# Tuning a helical minibinder against a GAF domain-containing protein

The starting design is an 85-residue minibinder that rests its third and fourth helices against a GAF domain-containing protein from Actinomycetota. Every structure and binding effect described here is computed, not measured.

Target sequence, possibly one domain of the protein: MTAVYRAPMRSRRDDIDPQASLDRALSVGVVGFGDAGFGERLARRVDRFADIEDGSFVWTRDADGLFWLGRIEGPYRRDDTDEAAAVDLVHVRPCRWLSEPILESDVPAAVLATYARGGRNFQQTHDPDVGPHTERVWDARSDQIS

Starting binder: MSEIEKLVEELKRVLERVPPKDEEEREYIAEEIEKVIGMDFEGIKATFRKILKKVKDRVLKEFVKAGLVGAYAIHRREEKRRRRR

Predicted complex (target, then binder):
Amino acid sequence: MTAVYRAPMRSRRDDIDPQASLDRALSVGVVGFGDAGFGERLARRVDRFADIEDGSFVWTRDADGLFWLGRIEGPYRRDDTDEAAAVDLVHVRPCRWLSEPILESDVPAAVLATYARGGRNFQQTHDPDVGPHTERVWDARSDQIS
Amino acid sequence: MSEIEKLVEELKRVLERVPPKDEEEREYIAEEIEKVIGMDFEGIKATFRKILKKVKDRVLKEFVKAGLVGAYAIHRREEKRRRRR
């Protein structure tokens, strides 16, 4: 069963536009999180993120309320570029994003519920229907993968 | 007729069939989406985002979001054509 994650990609720094990290992720083809706000827990979060299997799905929500679906396709790296630091998106994995956003009506209910609660954590979504639903969405949009 | 012109005409047609509570919001949407004709993709996105910030009705908001998804689809097809050249 393919794992599904929520990836808000919203920095805990108040001076960073929440949409800026997402825009970079979509443009560069990555998913991840930043350094800010984790304290001692950062190392554990990075280790868990690095251990996620390739092919795992990630859902993110943009500032317009549209969702994006991606798939992790490579190993963890720390992105030391100034551009990554500027949006606090420095712990990353390669991610293949579908090229079009997804309306809320097509998003799994469990994913919608996690985003309705808010928060900035990268987390697995464990609902038993989320995997099959996400796969249906991905497969239906296979022509968006370049 | 360009794909974006076709999208705008389709959106106007569907908008007339949506029974909104606020005729002013319907008129605002119709007026604003016309302006995207001739814009580049960034301008089109900015226009839809402006509409989404002003419109309060839930049904009309979902309608505008569907239009924005349509704009992304047009942009993707245009990007594919350019890369093959």

From binder helix 3, Arg49 and Leu52 meet the target's loop residue Asp64. Helix 4 lays Lys65, Leu68, Val69 and Tyr72 across a largely hydrophobic patch formed by target Leu66, Trp68, Pro101 and Leu103. Farther along, binder Arg76 reaches the target's acidic Glu100 and Asp143.

Each round mutates the best design so far. All mutations are in the binder, and target residues are identified as such.

## Round 1: Leu52Gln, Leu68His and Lys80Gln

Leu52 and Leu68 both lean on target Asp64, Leu68 also touches target Leu66, and Lys80 hydrogen-bonds to the backbone of target Asp143. What happens when Leu52Gln, Leu68His and Lys80Gln are combined?

Predicted affinity falls sharply, and the starting design stays. The variant cannot be placed reliably on the target. Making two hydrophobic contacts polar is a plausible cause, but no single mutation can be blamed.

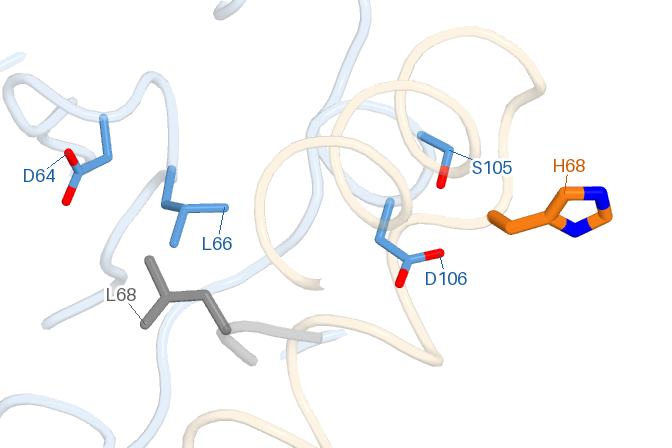
Leu68His, overlaid on the earlier pose, with the old side chain gray, the new one orange, and target Asp64, Leu66, Ser105 and Asp106 blue. Here and below, any dashes link polar atoms that lie close in one sampled model; some don't hold up in repeat predictions, and the text doesn't count them.

## Round 2: Arg76Lys

Arg76 lies against target Ser99, Glu100 and Gln144 and forms salt bridges with target Glu100 and Asp143. What does Arg76Lys, which keeps the charge, do?

The modelled interface deteriorates, so arginine remains. Lysine keeps the contacts with target Ser99 and Glu100 but loses Asp143 and Gln144. Arginine's longer reach and broad guanidinium group probably let it span two acids where lysine serves only one.

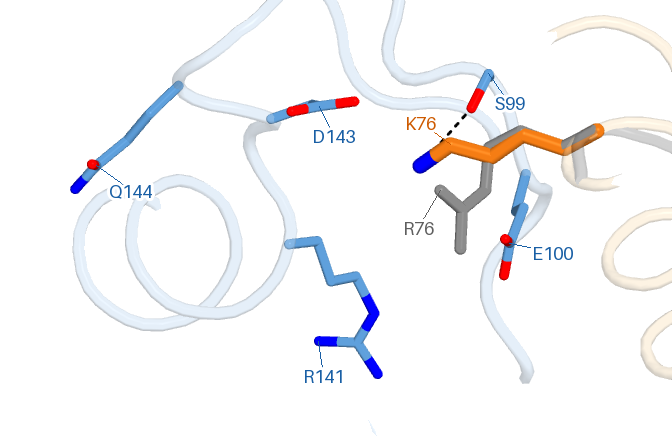
Arg76Lys with target Ser99, Glu100, Asp143 and Gln144.

## Round 3: Lys45Arg

Lys45, on helix 3, has no lasting contact with the target. How does Lys45Arg fare?

Predicted affinity is essentially unchanged, and the mutation is not kept. The arginine grazes target Asp23, while binder Arg49 gains contact with target Gln19. These peripheral contacts appear to add little.

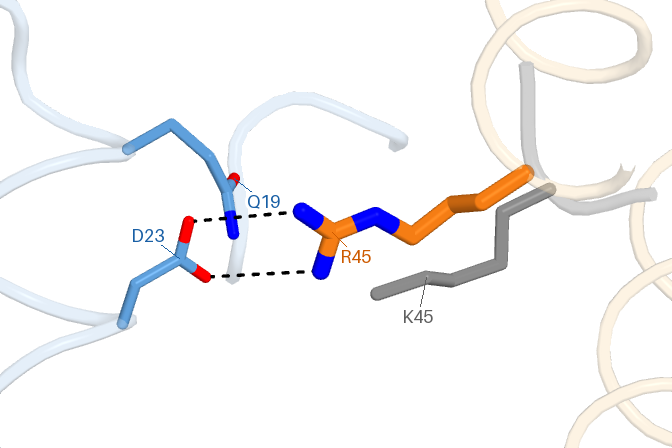
Lys45Arg near target Gln19 and Asp23.

## Round 4: Ala66Asn

Ala66, on helix 4, only just reaches target Leu103. What follows from the larger side chain of Ala66Asn?

Predicted affinity falls, and alanine stays. Asparagine presses on target Leu103, binder Lys65 gains a salt bridge with target Glu104, and binder Tyr72 meets target Leu66, but binder Leu52 leaves target Asp64. That loss, or the cost of setting a polar amide against leucine, may outweigh the gains.

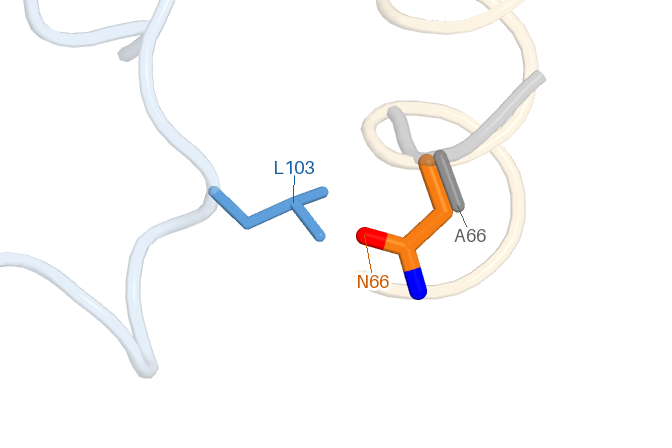
Ala66Asn beside target Leu103.

## Round 5: Gly70Ala, Ala71Val and Ala73Ser

On helix 4, Gly70 and Ala71 make no consistent target contact, and Ala73 brushes target Glu100. What do Gly70Ala, Ala71Val and Ala73Ser do together?

The modelled interface holds level, and none is carried forward. Ser73 adds a hydrogen bond to target Glu100. Such a bond may merely replace one to water, or the three effects may cancel.

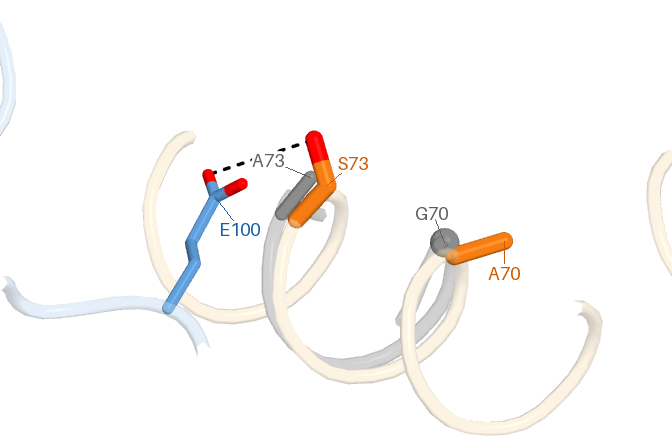
Ala73Ser and Gly70Ala with target Glu100.

## Round 6: Lys65Gln

Lys65 rests against Leu66, on a target strand. What is the effect of exchanging its charge for a neutral amide with Lys65Gln?

Predicted affinity rises, making this the best design so far. Glutamine keeps the contact with target Leu66 and adds a hydrogen bond to the backbone of target Asp64. It likely helps fasten helix 4 to the loop that helix 3 already touches, without giving up packing.

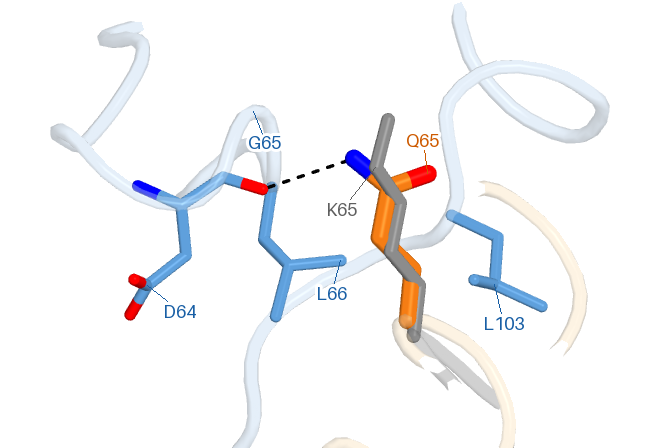
Lys65Gln with target Asp64, Gly65, Leu66 and Leu103.

## Round 7: Val69Tyr

Val69 sits against target Leu66 and Leu103. How does this hydrophobic spot respond to Val69Tyr?

The modelled interface deteriorates badly, and valine is retained. No dependable binding arrangement emerges. The likeliest reading is that a space suited to compact valine cannot take a large ring with a polar tip.

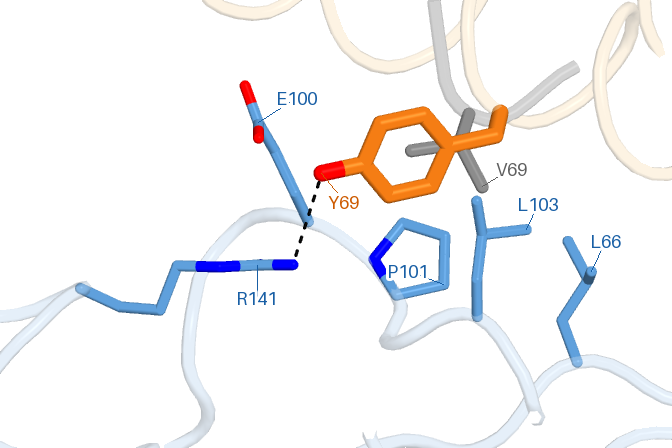
Val69Tyr with target Leu66, Pro101 and Leu103.

## Round 8: Arg49Lys, Arg58Gln and Tyr72Ile

Arg49 forms a salt bridge with target Asp64, Arg58 has no regular partner on the target, and Tyr72 lies against target Trp68 and Pro101. What comes of Arg49Lys, Arg58Gln and Tyr72Ile?

There is a large fall in predicted affinity, and the set is dropped. The binder's placement becomes uncertain. Losing the aromatic ring or altering the salt bridge could be responsible, but this round cannot separate them.

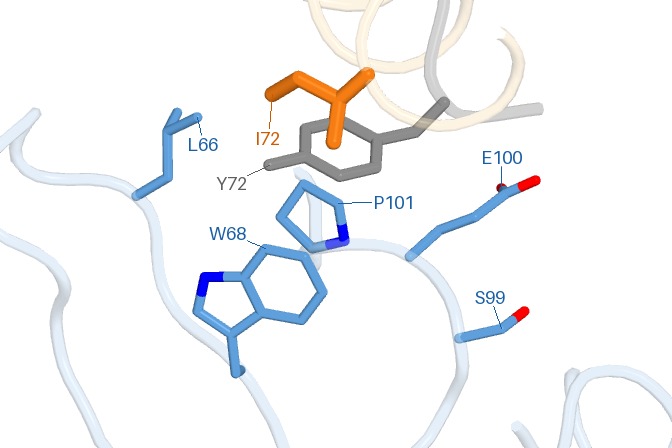
Tyr72Ile with target Leu66, Trp68 and Pro101.

## Round 9: Arg49Leu, Glu62Asp and Arg76Ala

Arg49 pairs with target Asp64 and Arg76 with target Glu100 and Asp143, while Glu62 sits near the like-charged target Glu104. Where do Arg49Leu, Glu62Asp and Arg76Ala lead?

Predicted affinity falls steeply, and all three are discarded. Asp62 avoids the like charge, but Leu49 offers target Asp64 only packing, and Ala76 scarcely reaches target Ser99. Binder Leu52 and Leu68 lose target Asp64, and binder Gln65 shifts its hydrogen bond to the backbone of target Glu104. Removing both arginines' salt bridges probably outweighs any relief from repulsion.

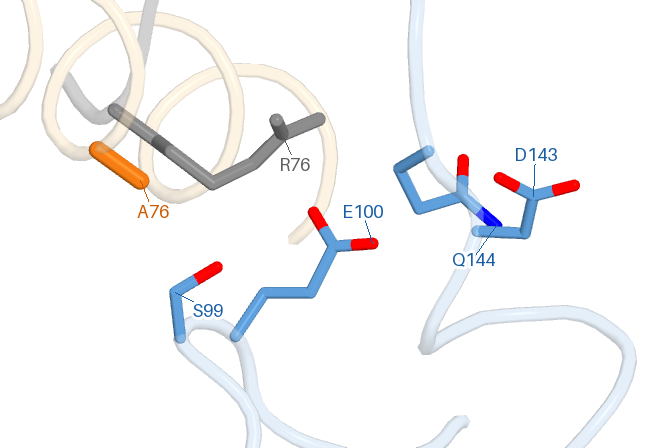
Arg76Ala with target Ser99, Glu100, Asp143 and Gln144.

## Round 10: Leu68Met

Leu68 contacts target Asp64 and Leu66. What changes with the more flexible Leu68Met?

Predicted affinity stays about where it was, so leucine remains. Methionine touches the same two residues. Binder Arg76 gains a hydrogen bond to target Ser99, while binder Val69 loses target Leu66. A nonpolar chain of similar size seems an adequate substitute.

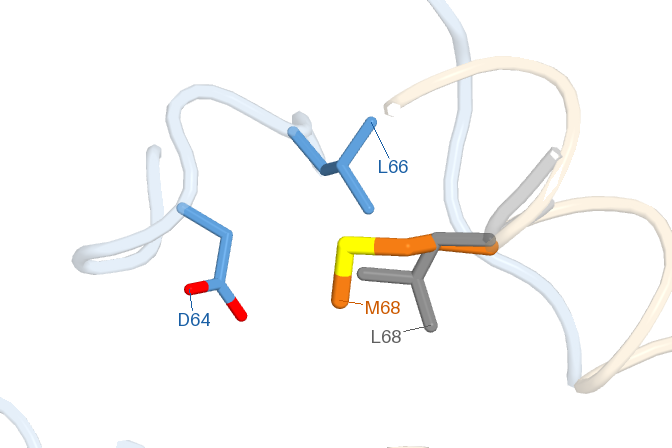
Leu68Met beside target Asp64 and Leu66.

## Round 11: Leu68Tyr

With Leu68 still against target Asp64 and Leu66, what does the aromatic Leu68Tyr bring?

The modelled interface deteriorates greatly, and the mutation is set aside. Tyrosine keeps both contacts and even hydrogen-bonds to target Asp64, so the contacts do not explain the result. Its bulk or the burial of its hydroxyl may be costly.

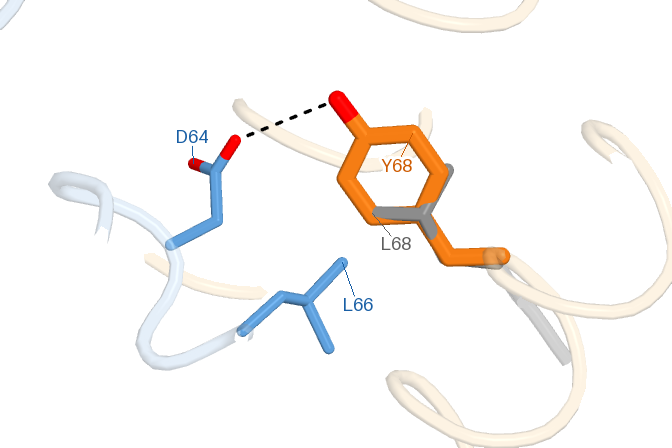
Leu68Tyr beside target Asp64 and Leu66.

## Round 12: Leu52Asn

Leu52 sets a nonpolar side chain against the charged target Asp64. How does the polar Leu52Asn compare?

Predicted affinity falls a long way, and leucine stays. Asparagine hydrogen-bonds to the backbone of target Asp64 but gives up the packing. Leucine's cover over this loop is apparently worth more than the new bond.

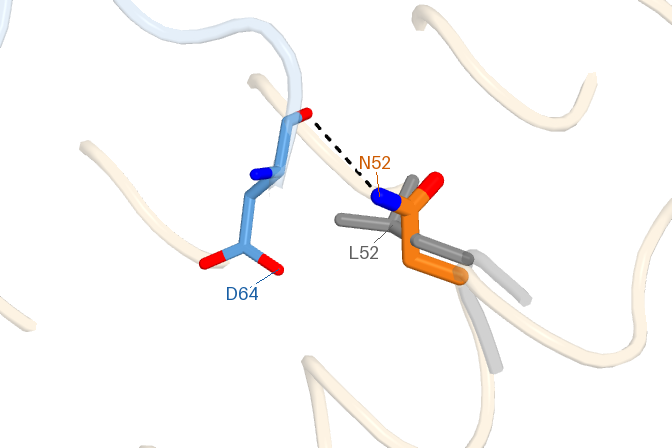
Leu52Asn beside target Asp64.

## Round 13: Arg58Gln, Gln65Arg and Tyr72Val

Arg58 makes no stable target contact, Gln65 engages target Leu66 and the Asp64 backbone, and Tyr72 covers target Trp68 and Pro101. What results from Arg58Gln, Gln65Arg and Tyr72Val?

A severe deterioration of the modelled interface rules them out. Arg65 trades its position's earlier contacts for packing against target Gly65 and a salt bridge with target Glu104. Val72 keeps tyrosine's partners, and helix 4 gains some packing elsewhere, but binder Leu52 loses target Asp64 and binder Arg76 loses target Glu100. This suggests a shifted binder, though the responsible mutation is unclear.

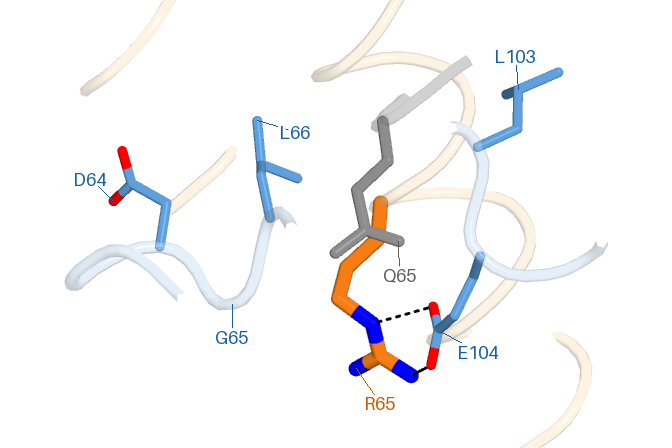
Gln65Arg with target Asp64, Gly65, Leu66 and Glu104.

## Round 14: Gln65Trp

Gln65 touches target Leu66 while bonding to the backbone of target Asp64. What does the broad ring of Gln65Trp do here?

Predicted affinity falls drastically, and glutamine is kept. The computed complex is too uncertain to read contacts from. Tryptophan is probably too bulky and poorly shaped to reproduce the hydrogen bond.

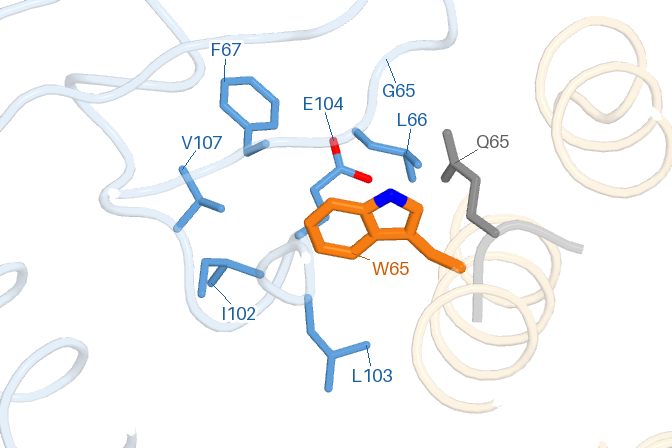
Gln65Trp with target Gly65, Leu66, Leu103 and Glu104.

## Round 15: Gln65Leu

Leucine is closer to glutamine in size. How does Gln65Leu fare in the same spot by target Asp64 and Leu66?

The modelled interface deteriorates markedly, so glutamine again remains. Leucine touches both residues but cannot make the hydrogen bond. Binder Glu62 also moves clear of target Glu104, without rescuing the design. Since the original lysine also does better than leucine, this position seems to prefer a polar tip.

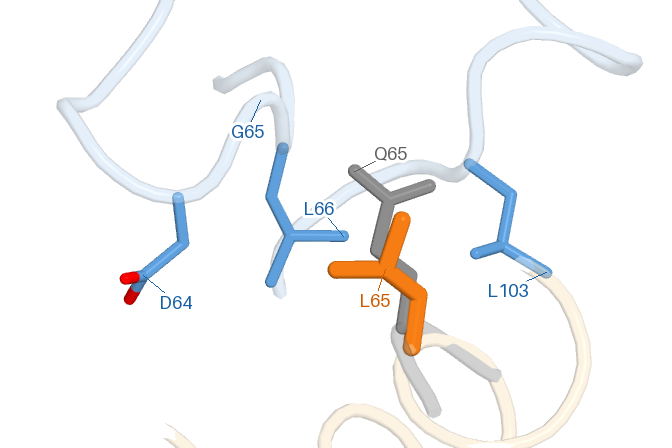
Gln65Leu with target Asp64, Gly65, Leu66 and Leu103.

## Round 16: Pro20Ser, Ile29Val and Ala71Val

Pro20 in a loop, Ile29 on helix 2 and Ala71 on helix 4 all lack persistent target contacts. What happens with Pro20Ser, Ile29Val and Ala71Val?

Predicted affinity rises, and all three join Gln65 in the best design so far. None of the new residues engages the target, so direct contacts offer no explanation. A subtle change in the binder's own fold is possible. Ala71Val also appears in the neutral round 5, but none of the three is tested alone.

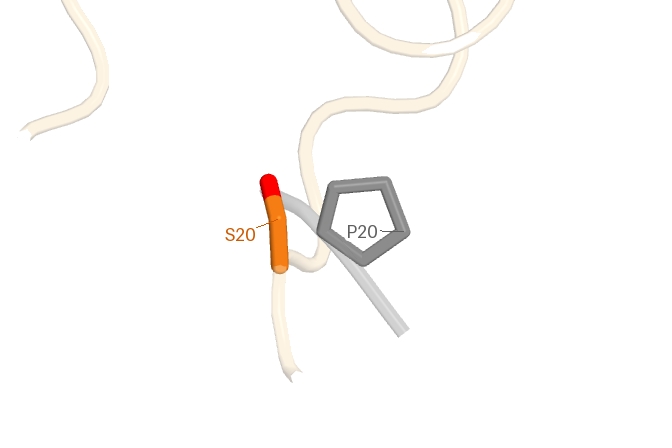
Pro20Ser, with no target residue close enough to be drawn.

## Round 17: Leu68Gln

In the updated design, Leu68 still meets target Asp64 and Leu66. What is the effect of Leu68Gln?

Predicted affinity falls heavily, and the mutation is rejected. The binder finds no well-defined position. Because methionine is tolerated at a similar size, glutamine's polarity is the likely problem.

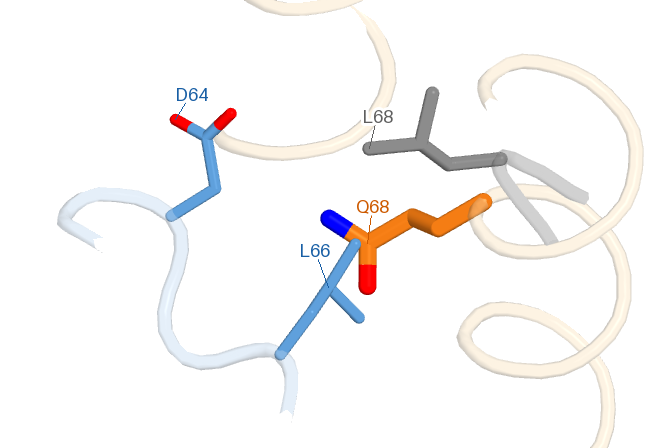
Leu68Gln beside target Asp64 and Leu66.

## Round 18: Leu52Asn

Leu52 continues to rest on target Asp64. How does Leu52Asn behave with the round 16 mutations present?

Once more the modelled interface deteriorates sharply, and leucine is retained. Asparagine again swaps packing for a hydrogen bond to the backbone of target Asp64, supporting the idea that this position needs nonpolar bulk.

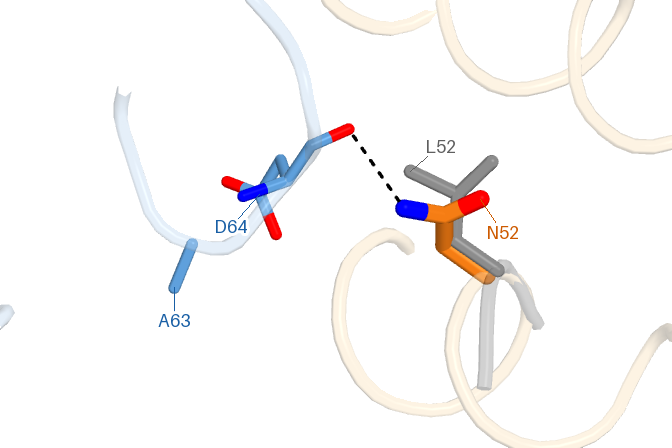
Leu52Asn with target Ala63 and Asp64.

## The final design and what the target wants

The best design overall comes from round 16 and carries Pro20Ser, Ile29Val, Lys65Gln and Ala71Val. Its predicted affinity is far above that of the start, and its interface is modelled with confidence.

Final binder: MSEIEKLVEELKRVLERVPSKDEEEREYVAEEIEKVIGMDFEGIKATFRKILKKVKDRVLKEFVQAGLVGVYAIHRREEKRRRRR

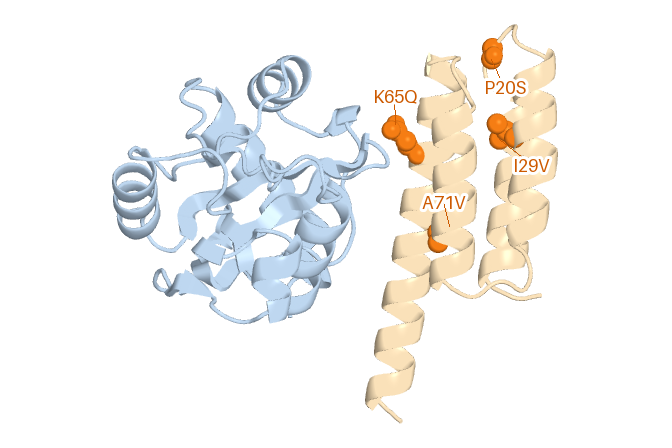
The final complex, with the target pale blue, the binder pale orange and side chains that differ from the start as orange spheres.

The predictions favor a binder that surrounds target Asp64 with complementary contacts: a salt bridge from Arg49, packing from Leu52 and Leu68, and a backbone hydrogen bond from Gln65. Over target Leu66 and Leu103, they favor modestly sized nonpolar side chains, with alanine at binder position 66, leucine or methionine at 68 and valine at 69. Binder Tyr72 covers target Trp68 and Pro101, while binder Arg76 bridges target Glu100 and Asp143 in a way lysine does not. The case for Arg49 and Tyr72 is less direct, since they change only alongside other mutations.

The same predictions argue against large rings at binder positions 65, 68 and 69, polar amides at 52, 66 and 68, and a purely nonpolar residue at 65. They favor a new hydrogen bond when, as with Gln65, the side chain suits the space and preserves the packing already there.